# Refining a minibinder against a bacterial transcriptional regulator

The target is a helix-turn-helix transcriptional regulator from Dolosigranulum pigrum, possibly a single domain of it. The site spans several helices and their connecting loops, and the binder is a 79-residue helical miniprotein. All structures and binding effects here come from computation, not measurement.

Target sequence: MSVNKYIRCYRYLFSGNITLQTLADISHLSKYYISHSFKEEIGQSPIDYLNTQRIENAKILLESTNYSITEIARFTGFSSQSFFSQRFKEFIGQSPSHYRKQHVQSTSL

Starting binder: PSSVEIIEEEFLDVMKEAIKEFAEVVEDEERKELLKAMKAAAKEFKEEVKNTPKNPKGLLKIILDYAVKFQTIFNMIKQ

Predicted complex (target, then binder):
Amino acid sequence: MSVNKYIRCYRYLFSGNITLQTLADISHLSKYYISHSFKEEIGQSPIDYLNTQRIENAKILLESTNYSITEIARFTGFSSQSFFSQRFKEFIGQSPSHYRKQHVQSTSL
Amino acid sequence: PSSVEIIEEEFLDVMKEAIKEFAEVVEDEERKELLKAMKAAAKEFKEEVKNTPKNPKGLLKIILDYAVKFQTIFNMIKQ
């Protein structure tokens, strides 16, 4: 098996969609093991955990940069701004725009 | 080397290869700072793996954490 196959697979991790197959390839675990055992141990599915981490990165960018909401969605790996905004609101409790506005008010004291 | 050590080395190699590719083309100060952040993330990954019990599930969680961090920086440089 070529090391180049694994390098190309991991590179897609950085620039594309992360799938259950990608996680199986990286971890050398079966897809069934990943989907069931990860949730039991960590408390979320691997994909839900991934999206949680994406939202935490987006919070930092909202607080520390002037990138647009669309750009932040793209940088953090979301396929669309609308999906990003929905996930962000679900995890954080408010829209990305409202979060940014409230953070600027908090830090400008 | 154990299977956990192989997975760690393969993921670290991917991070290093991305850093090498960008190091050849980035010229402006903003992208240079992002490249420094990528290098720091690779170093942090190594330290976190060393400080975590070696099992495949623990390694997967760390890989997901750093894959997301790396993806964010990667996309910011690439734009």

The binder's first helix lies against target Tyr10, Phe14 and His28. Its third helix runs from target Tyr33 and Phe38, past Tyr49, to Phe75. Each step makes substitutions in the running best, initially the starting binder.

## Step 1: Positions 61 and 75

With lysine 61 to glutamine and asparagine 75 to valine installed, the binder is predicted to prove far inferior. Both sit in the third helix, where Lys61 touches and hydrogen-bonds to target Tyr49, and Asn75 bonds to the backbone of target Arg74 and Phe75. The variant cannot be placed reliably on the target, so its contacts are unknown, and neither substitution can be singled out. Both are discarded.

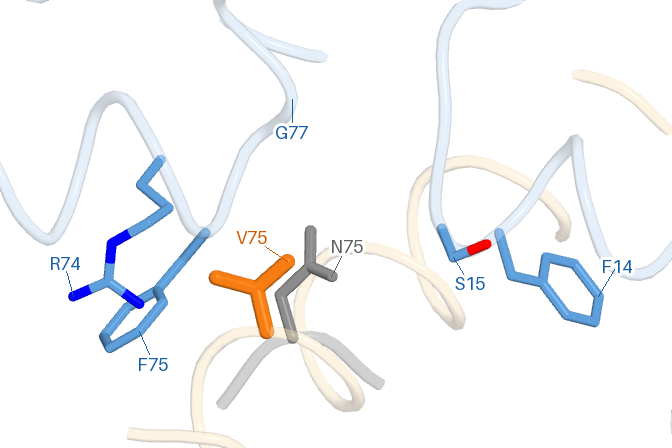
Asparagine 75 (gray) to valine (orange), laid onto the earlier pose, with target Phe14, Arg74 and Phe75 in blue. Dashes in these pictures mark polar contacts in a single prediction; a bond that most other predictions lack is treated as absent in the text.

## Step 2: Position 57

Owing to lysine 57 to leucine, the modelled complex strengthens. Near the start of the third helix, Lys57 touches target Tyr33 and forms a salt bridge with Glu41. Leucine gives up the charge but keeps both neighbors and adds target Ser37 and Phe38. Nonpolar packing in this aromatic patch seems to be worth more than the salt bridge. Leu57 joins the running best.

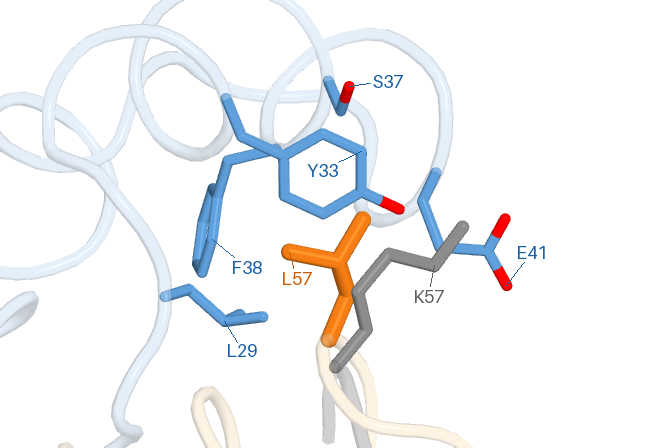
Lysine 57 to leucine, with target Tyr33, Ser37, Phe38 and Glu41.

## Step 3: Positions 57 and 68

The model says that leucine 57 to phenylalanine, together with valine 68 to tyrosine, greatly weakens the interface. Phe57 loses the contact with target Phe38. In mid-helix, Tyr68 keeps valine's target neighbors Gln53 and Arg54, reaches Ile18 and Leu50, and hydrogen-bonds to the Thr76 backbone. Extra contacts do not guarantee a better fit: either ring, or both, may be too bulky. The pair is dropped.

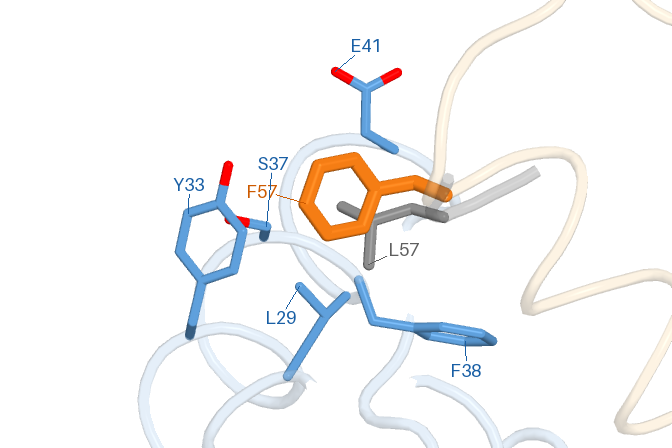
Leucine 57 to phenylalanine, with target Tyr33, Phe38 and Glu41.

## Step 4: Position 74

Relative to the running best, phenylalanine 74 to tyrosine hardly alters the predicted association. Late in the third helix, Phe74 touches target Tyr10 and Phe14, whereas tyrosine touches only Phe14. The added hydroxyl finds no hydrogen-bond partner on the target, which may be why it brings nothing. Phe74 stays.

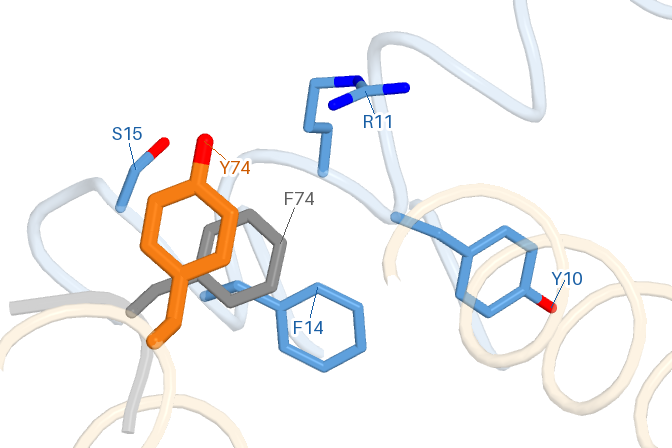
Phenylalanine 74 to tyrosine, near target Tyr10 and Phe14.

## Step 5: Position 70

Relative to the running best, the phenylalanine 70 to aspartate variant is expected to bind worse. From the third helix, Phe70 rests against target Phe14, while aspartate makes no lasting contact. First-helix residues Phe11, Val14 and Ala18 also lose contacts with target Leu13 or Phe14, suggesting that a charge unsettles the whole hydrophobic cluster. Phe70 is retained.

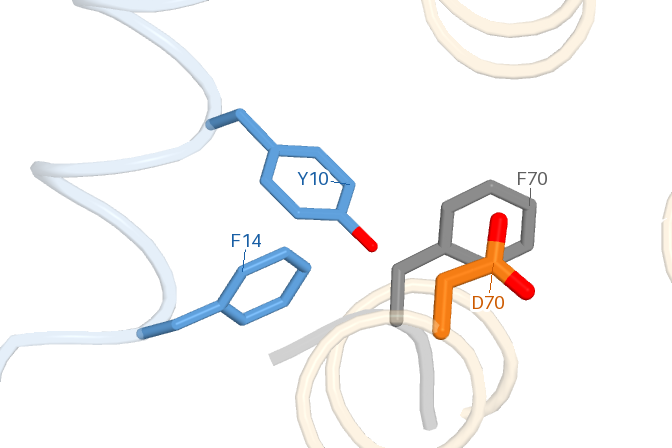
Phenylalanine 70 to aspartate, with target Tyr10 and Phe14.

## Step 6: Positions 10 and 14

With glutamate 10 to isoleucine and valine 14 to isoleucine installed in the first helix, the binder is predicted to be about equivalent. Glu10 touches target Tyr6 and hydrogen-bonds to His28, but Ile10 only grazes the surface. Ile14 keeps target Tyr10 and Phe14 while exchanging Tyr6 for Arg8 and Leu13. A loss and a gain may cancel, or neither may matter much. Neither substitution is kept.

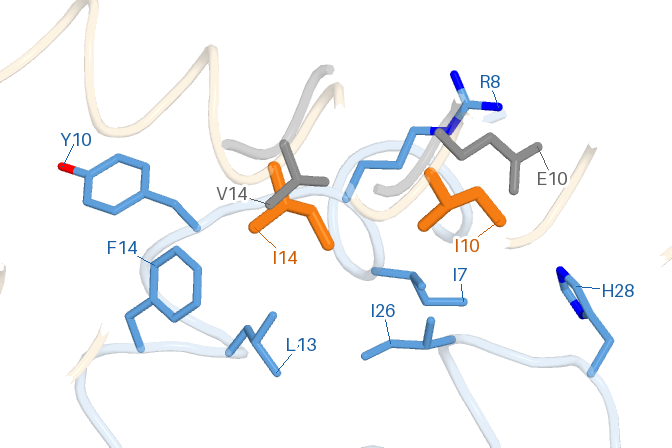
Glutamate 10 and valine 14 to isoleucine, with target Arg8, Tyr10, Leu13, Phe14 and His28.

## Step 7: Position 79

After glutamine 79 to lysine, the computed complex stays about as stable as before. Gln79, the binder's terminal residue, leans on target Phe75. Lysine does too, and also touches and hydrogen-bonds to target Tyr67. A bond from a chain end that is probably mobile and exposed to water may be worth little. The running best is unchanged.

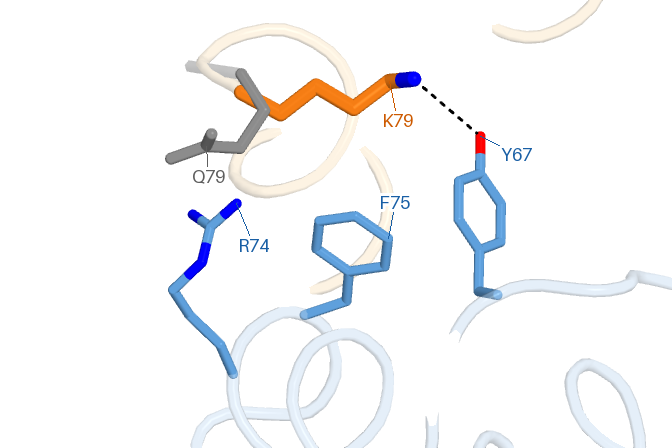
Glutamine 79 to lysine, with target Tyr67, Arg74 and Phe75.

## Step 8: Position 15

The model says methionine 15 to serine weakens the interface. Met15, in the first helix, only brushes target Phe14, and serine has no persistent target contact, so the contacts explain little. Methionine may support the binder's own fold, since it is more hydrophobic than serine and favors helices more. Met15 stays.

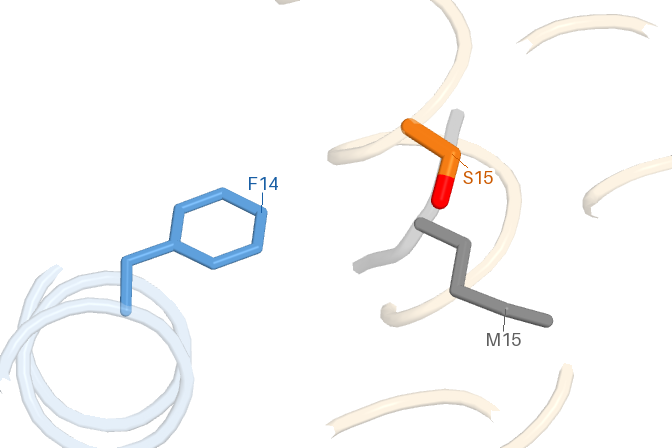
Methionine 15 to serine, near target Phe14.

## Step 9: Position 75

Relative to the running best, asparagine 75 to leucine weakens the predicted association. Asn75 lies against target Phe75 and hydrogen-bonds to its backbone, a bond that leucine's side chain cannot make. Leucine instead touches target Leu61 and Phe75 and bonds to Tyr67 through its own backbone. Other contacts rearrange: binder Glu30 loses its bond to target Tyr67, and binder Gln71 swaps the backbone of target Gly16 for that of Phe75. Asparagine may hold this end of the helix in register, and it is retained.

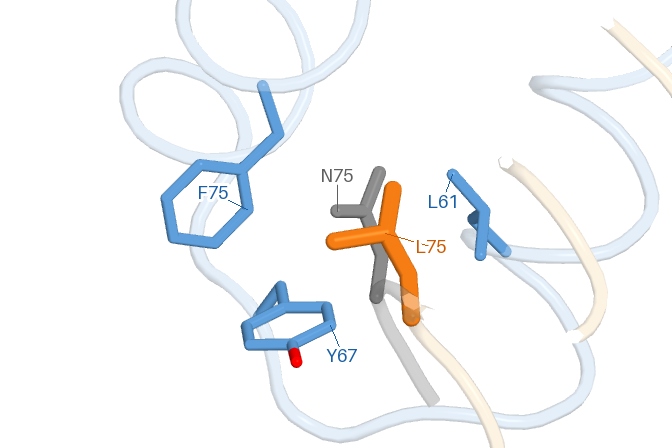
Asparagine 75 to leucine, with the old binder laid onto the new pose beside target Leu61, Tyr67 and Phe75.

## Step 10: Positions 64 and 79

Relative to the running best, a variant carrying leucine 64 to phenylalanine and glutamine 79 to histidine is expected to bind about the same. Leu64, in the third helix, contacts target Leu23 and Tyr49, and phenylalanine adds Phe38 and Pro46. His79 keeps target Phe75 and hydrogen-bonds to Glu71 and Arg74. However, binder Pro56 and Leu60 lose target Leu29 and Leu23 respectively, perhaps offsetting the gains. Neither substitution goes forward.

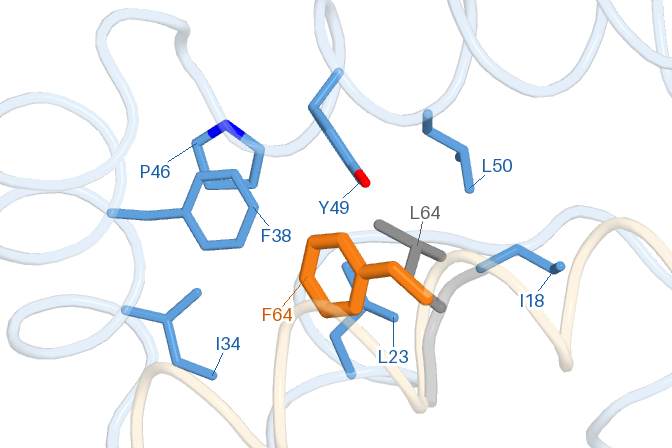
Leucine 64 to phenylalanine, among target Leu23, Phe38, Pro46 and Tyr49.

## Step 11: Position 65

With aspartate 65 to histidine installed, the binder is predicted to prove superior. In the third helix, Asp65 touches and hydrogen-bonds to target Tyr49, whereas histidine bonds to target Gln53. Binder Lys61 now bonds to Tyr49 through its backbone instead of its side chain. A longer, largely neutral side chain may suit these uncharged partners better than a carboxylate, which is costly to take out of water. His65 joins the running best.

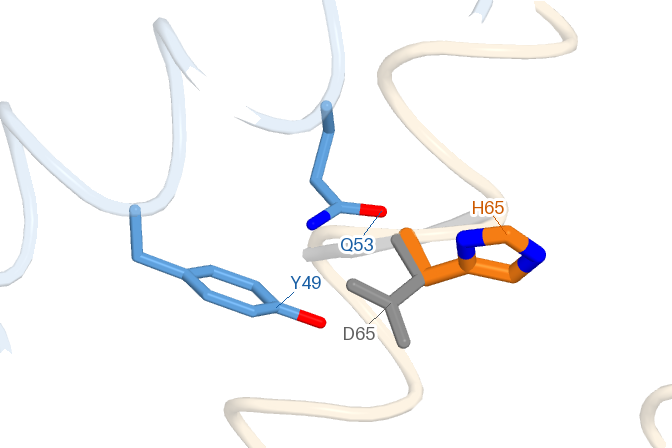
Aspartate 65 to histidine, with target Tyr49 and Gln53.

## Step 12: Position 75

Owing to asparagine 75 to leucine, now made alongside His65, the modelled complex weakens. As in step 9, the side-chain bond to the target Phe75 backbone gives way to contacts with target Leu61 and Tyr67, and binder Thr72 loses its contact with Phe75. The preference for asparagine apparently holds with either residue at 65, and Asn75 stays.

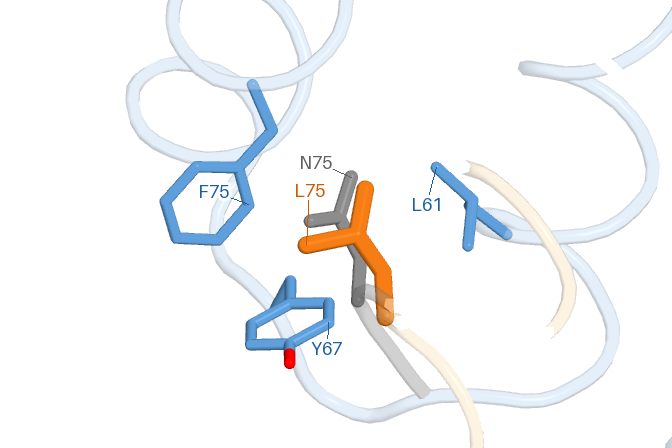
Asparagine 75 to leucine, with target Leu61, Tyr67 and Phe75 and the old binder overlaid on the new pose.

## Step 13: Positions 68 and 74

The model says that valine 68 to serine, together with phenylalanine 74 to isoleucine, strengthens the interface. Val68 rests against target Gln53 and Arg54, while serine hydrogen-bonds to target Asn57 through both side chain and backbone, and binder Thr72 gives up its own bond there. Ile74 keeps target Phe14 but releases Tyr10 and Ser15. Elsewhere, binder Leu64 gains target Pro46 and Leu50, and binder Asn55 bonds to target Glu41. Smaller side chains may let the helix settle more closely, though the credit cannot be divided. Both substitutions are carried forward.

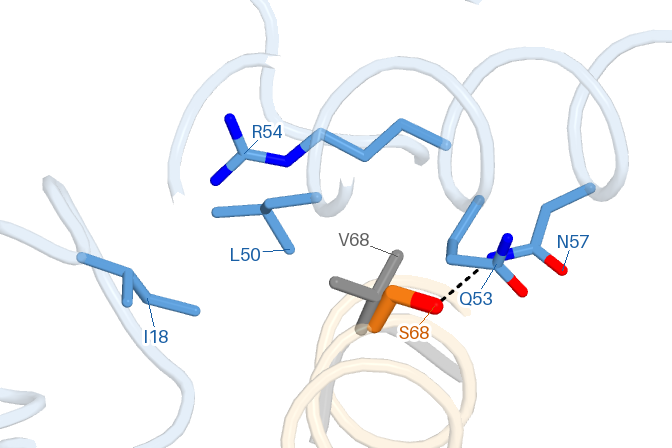
Valine 68 to serine, with target Leu50, Gln53, Arg54 and Asn57.

## Step 14: Positions 55 and 57

Relative to the running best, asparagine 55 to histidine with leucine 57 to isoleucine leaves the predicted association essentially unaltered. In the loop before the third helix, His55 preserves the hydrogen bond to target Glu41 and also leans on it. Ile57 keeps leucine's neighbors and adds target Ile42. Each seems to do much the same job as its predecessor, and neither is adopted.

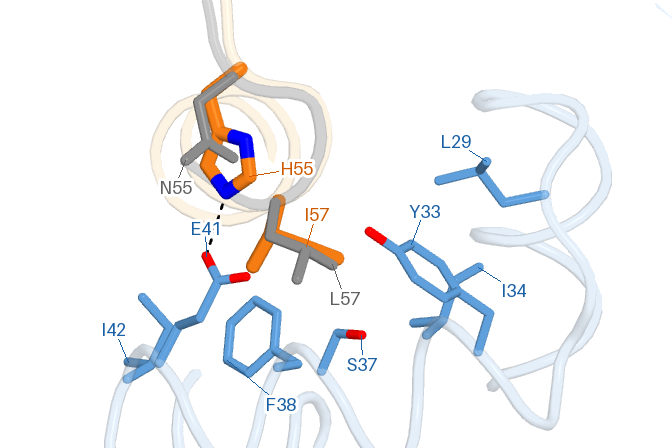
Asparagine 55 to histidine and leucine 57 to isoleucine, with target Tyr33, Phe38, Glu41 and Ile42.

## Step 15: Position 64

Relative to the running best, the leucine 64 to valine variant is expected to bind about equally well. Leu64 now sits among target Leu23, Phe38, Pro46, Tyr49 and Leu50. The shorter valine no longer reaches Phe38 or Pro46 but holds the rest, suggesting that this hydrophobic pocket is forgiving about size. Leu64 stays.

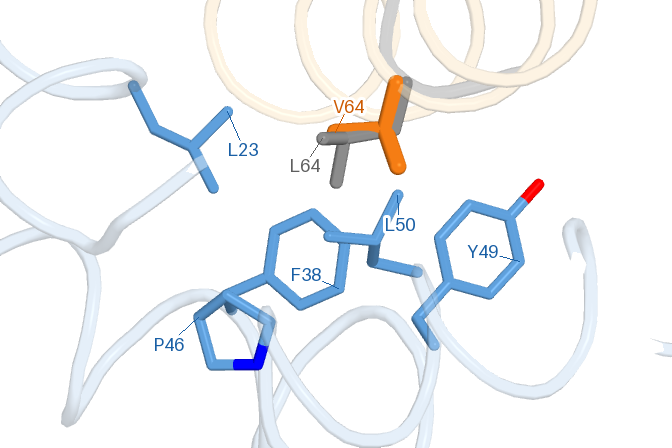
Leucine 64 to valine, among target Leu23, Phe38, Pro46, Tyr49 and Leu50.

## Step 16: Position 64

With leucine 64 to asparagine installed, the binder is predicted to prove far inferior. Asparagine hydrogen-bonds to the backbone of target Pro46 and still touches Tyr49 and Leu50, but it loses Leu23 and Phe38, and the binder shifts on the target. Since the smaller valine is tolerated, polarity is the likely cause: the new bond may not repay the cost of burying an amide. The substitution is discarded.

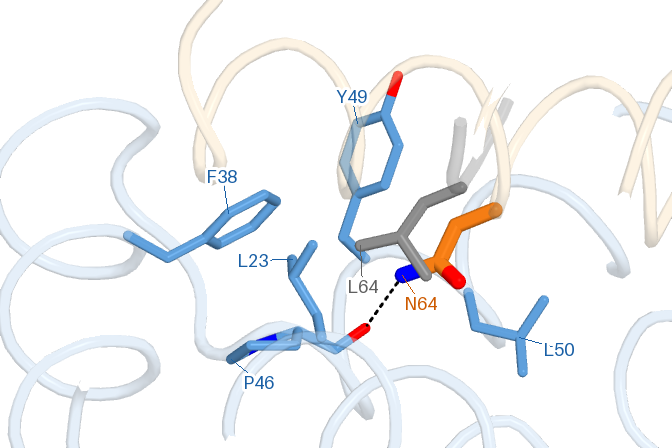
Leucine 64 to asparagine, among target Leu23, Phe38, Pro46, Tyr49 and Leu50.

## What the target wants from a binder

The overall best is the design from step 13, carrying Leu57, His65, Ser68 and Ile74. It is predicted to bind far better than the starting binder, and its interface is modelled with confidence.

Final binder: PSSVEIIEEEFLDVMKEAIKEFAEVVEDEERKELLKAMKAAAKEFKEEVKNTPKNPLGLLKIILHYASKFQTIINMIKQ

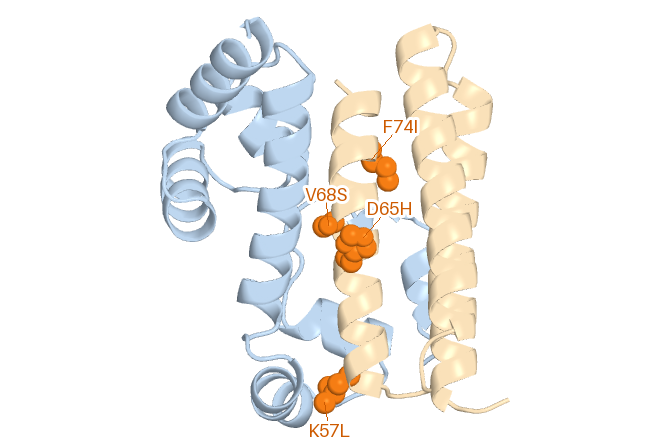
The final complex, with the target pale blue, the binder pale orange and the side chains that differ from the start as orange spheres.

The predictions favor a third helix that presents nonpolar side chains at 57, 60 and 64 to the surface around target Phe38. Leucine or isoleucine suits 57, and hydrophobicity appears to matter more than size at 64. Another nonpolar cluster surrounds target Phe14, built from binder Phe11, Val14, Ala18, Phe70 and Ile74, with methionine favored over serine at nearby position 15.

Along the rest of the third helix, the favored design offers largely neutral hydrogen-bonding groups: His65 to target Gln53, Ser68 to target Asn57, and Gln71 and Asn75 to the target backbone. Ser68 is supported only in combination with Ile74.

The predictions argue against aspartate at 70, leucine at 75 and especially asparagine at 64. They also strongly disfavor Phe57 with Tyr68, and Gln61 with Val75, each tested only as a pair. Extra hydrogen bonds from position 79 bring no evident gain. Overall, they favor matching each side chain's polarity to the patch it faces over simply adding contacts.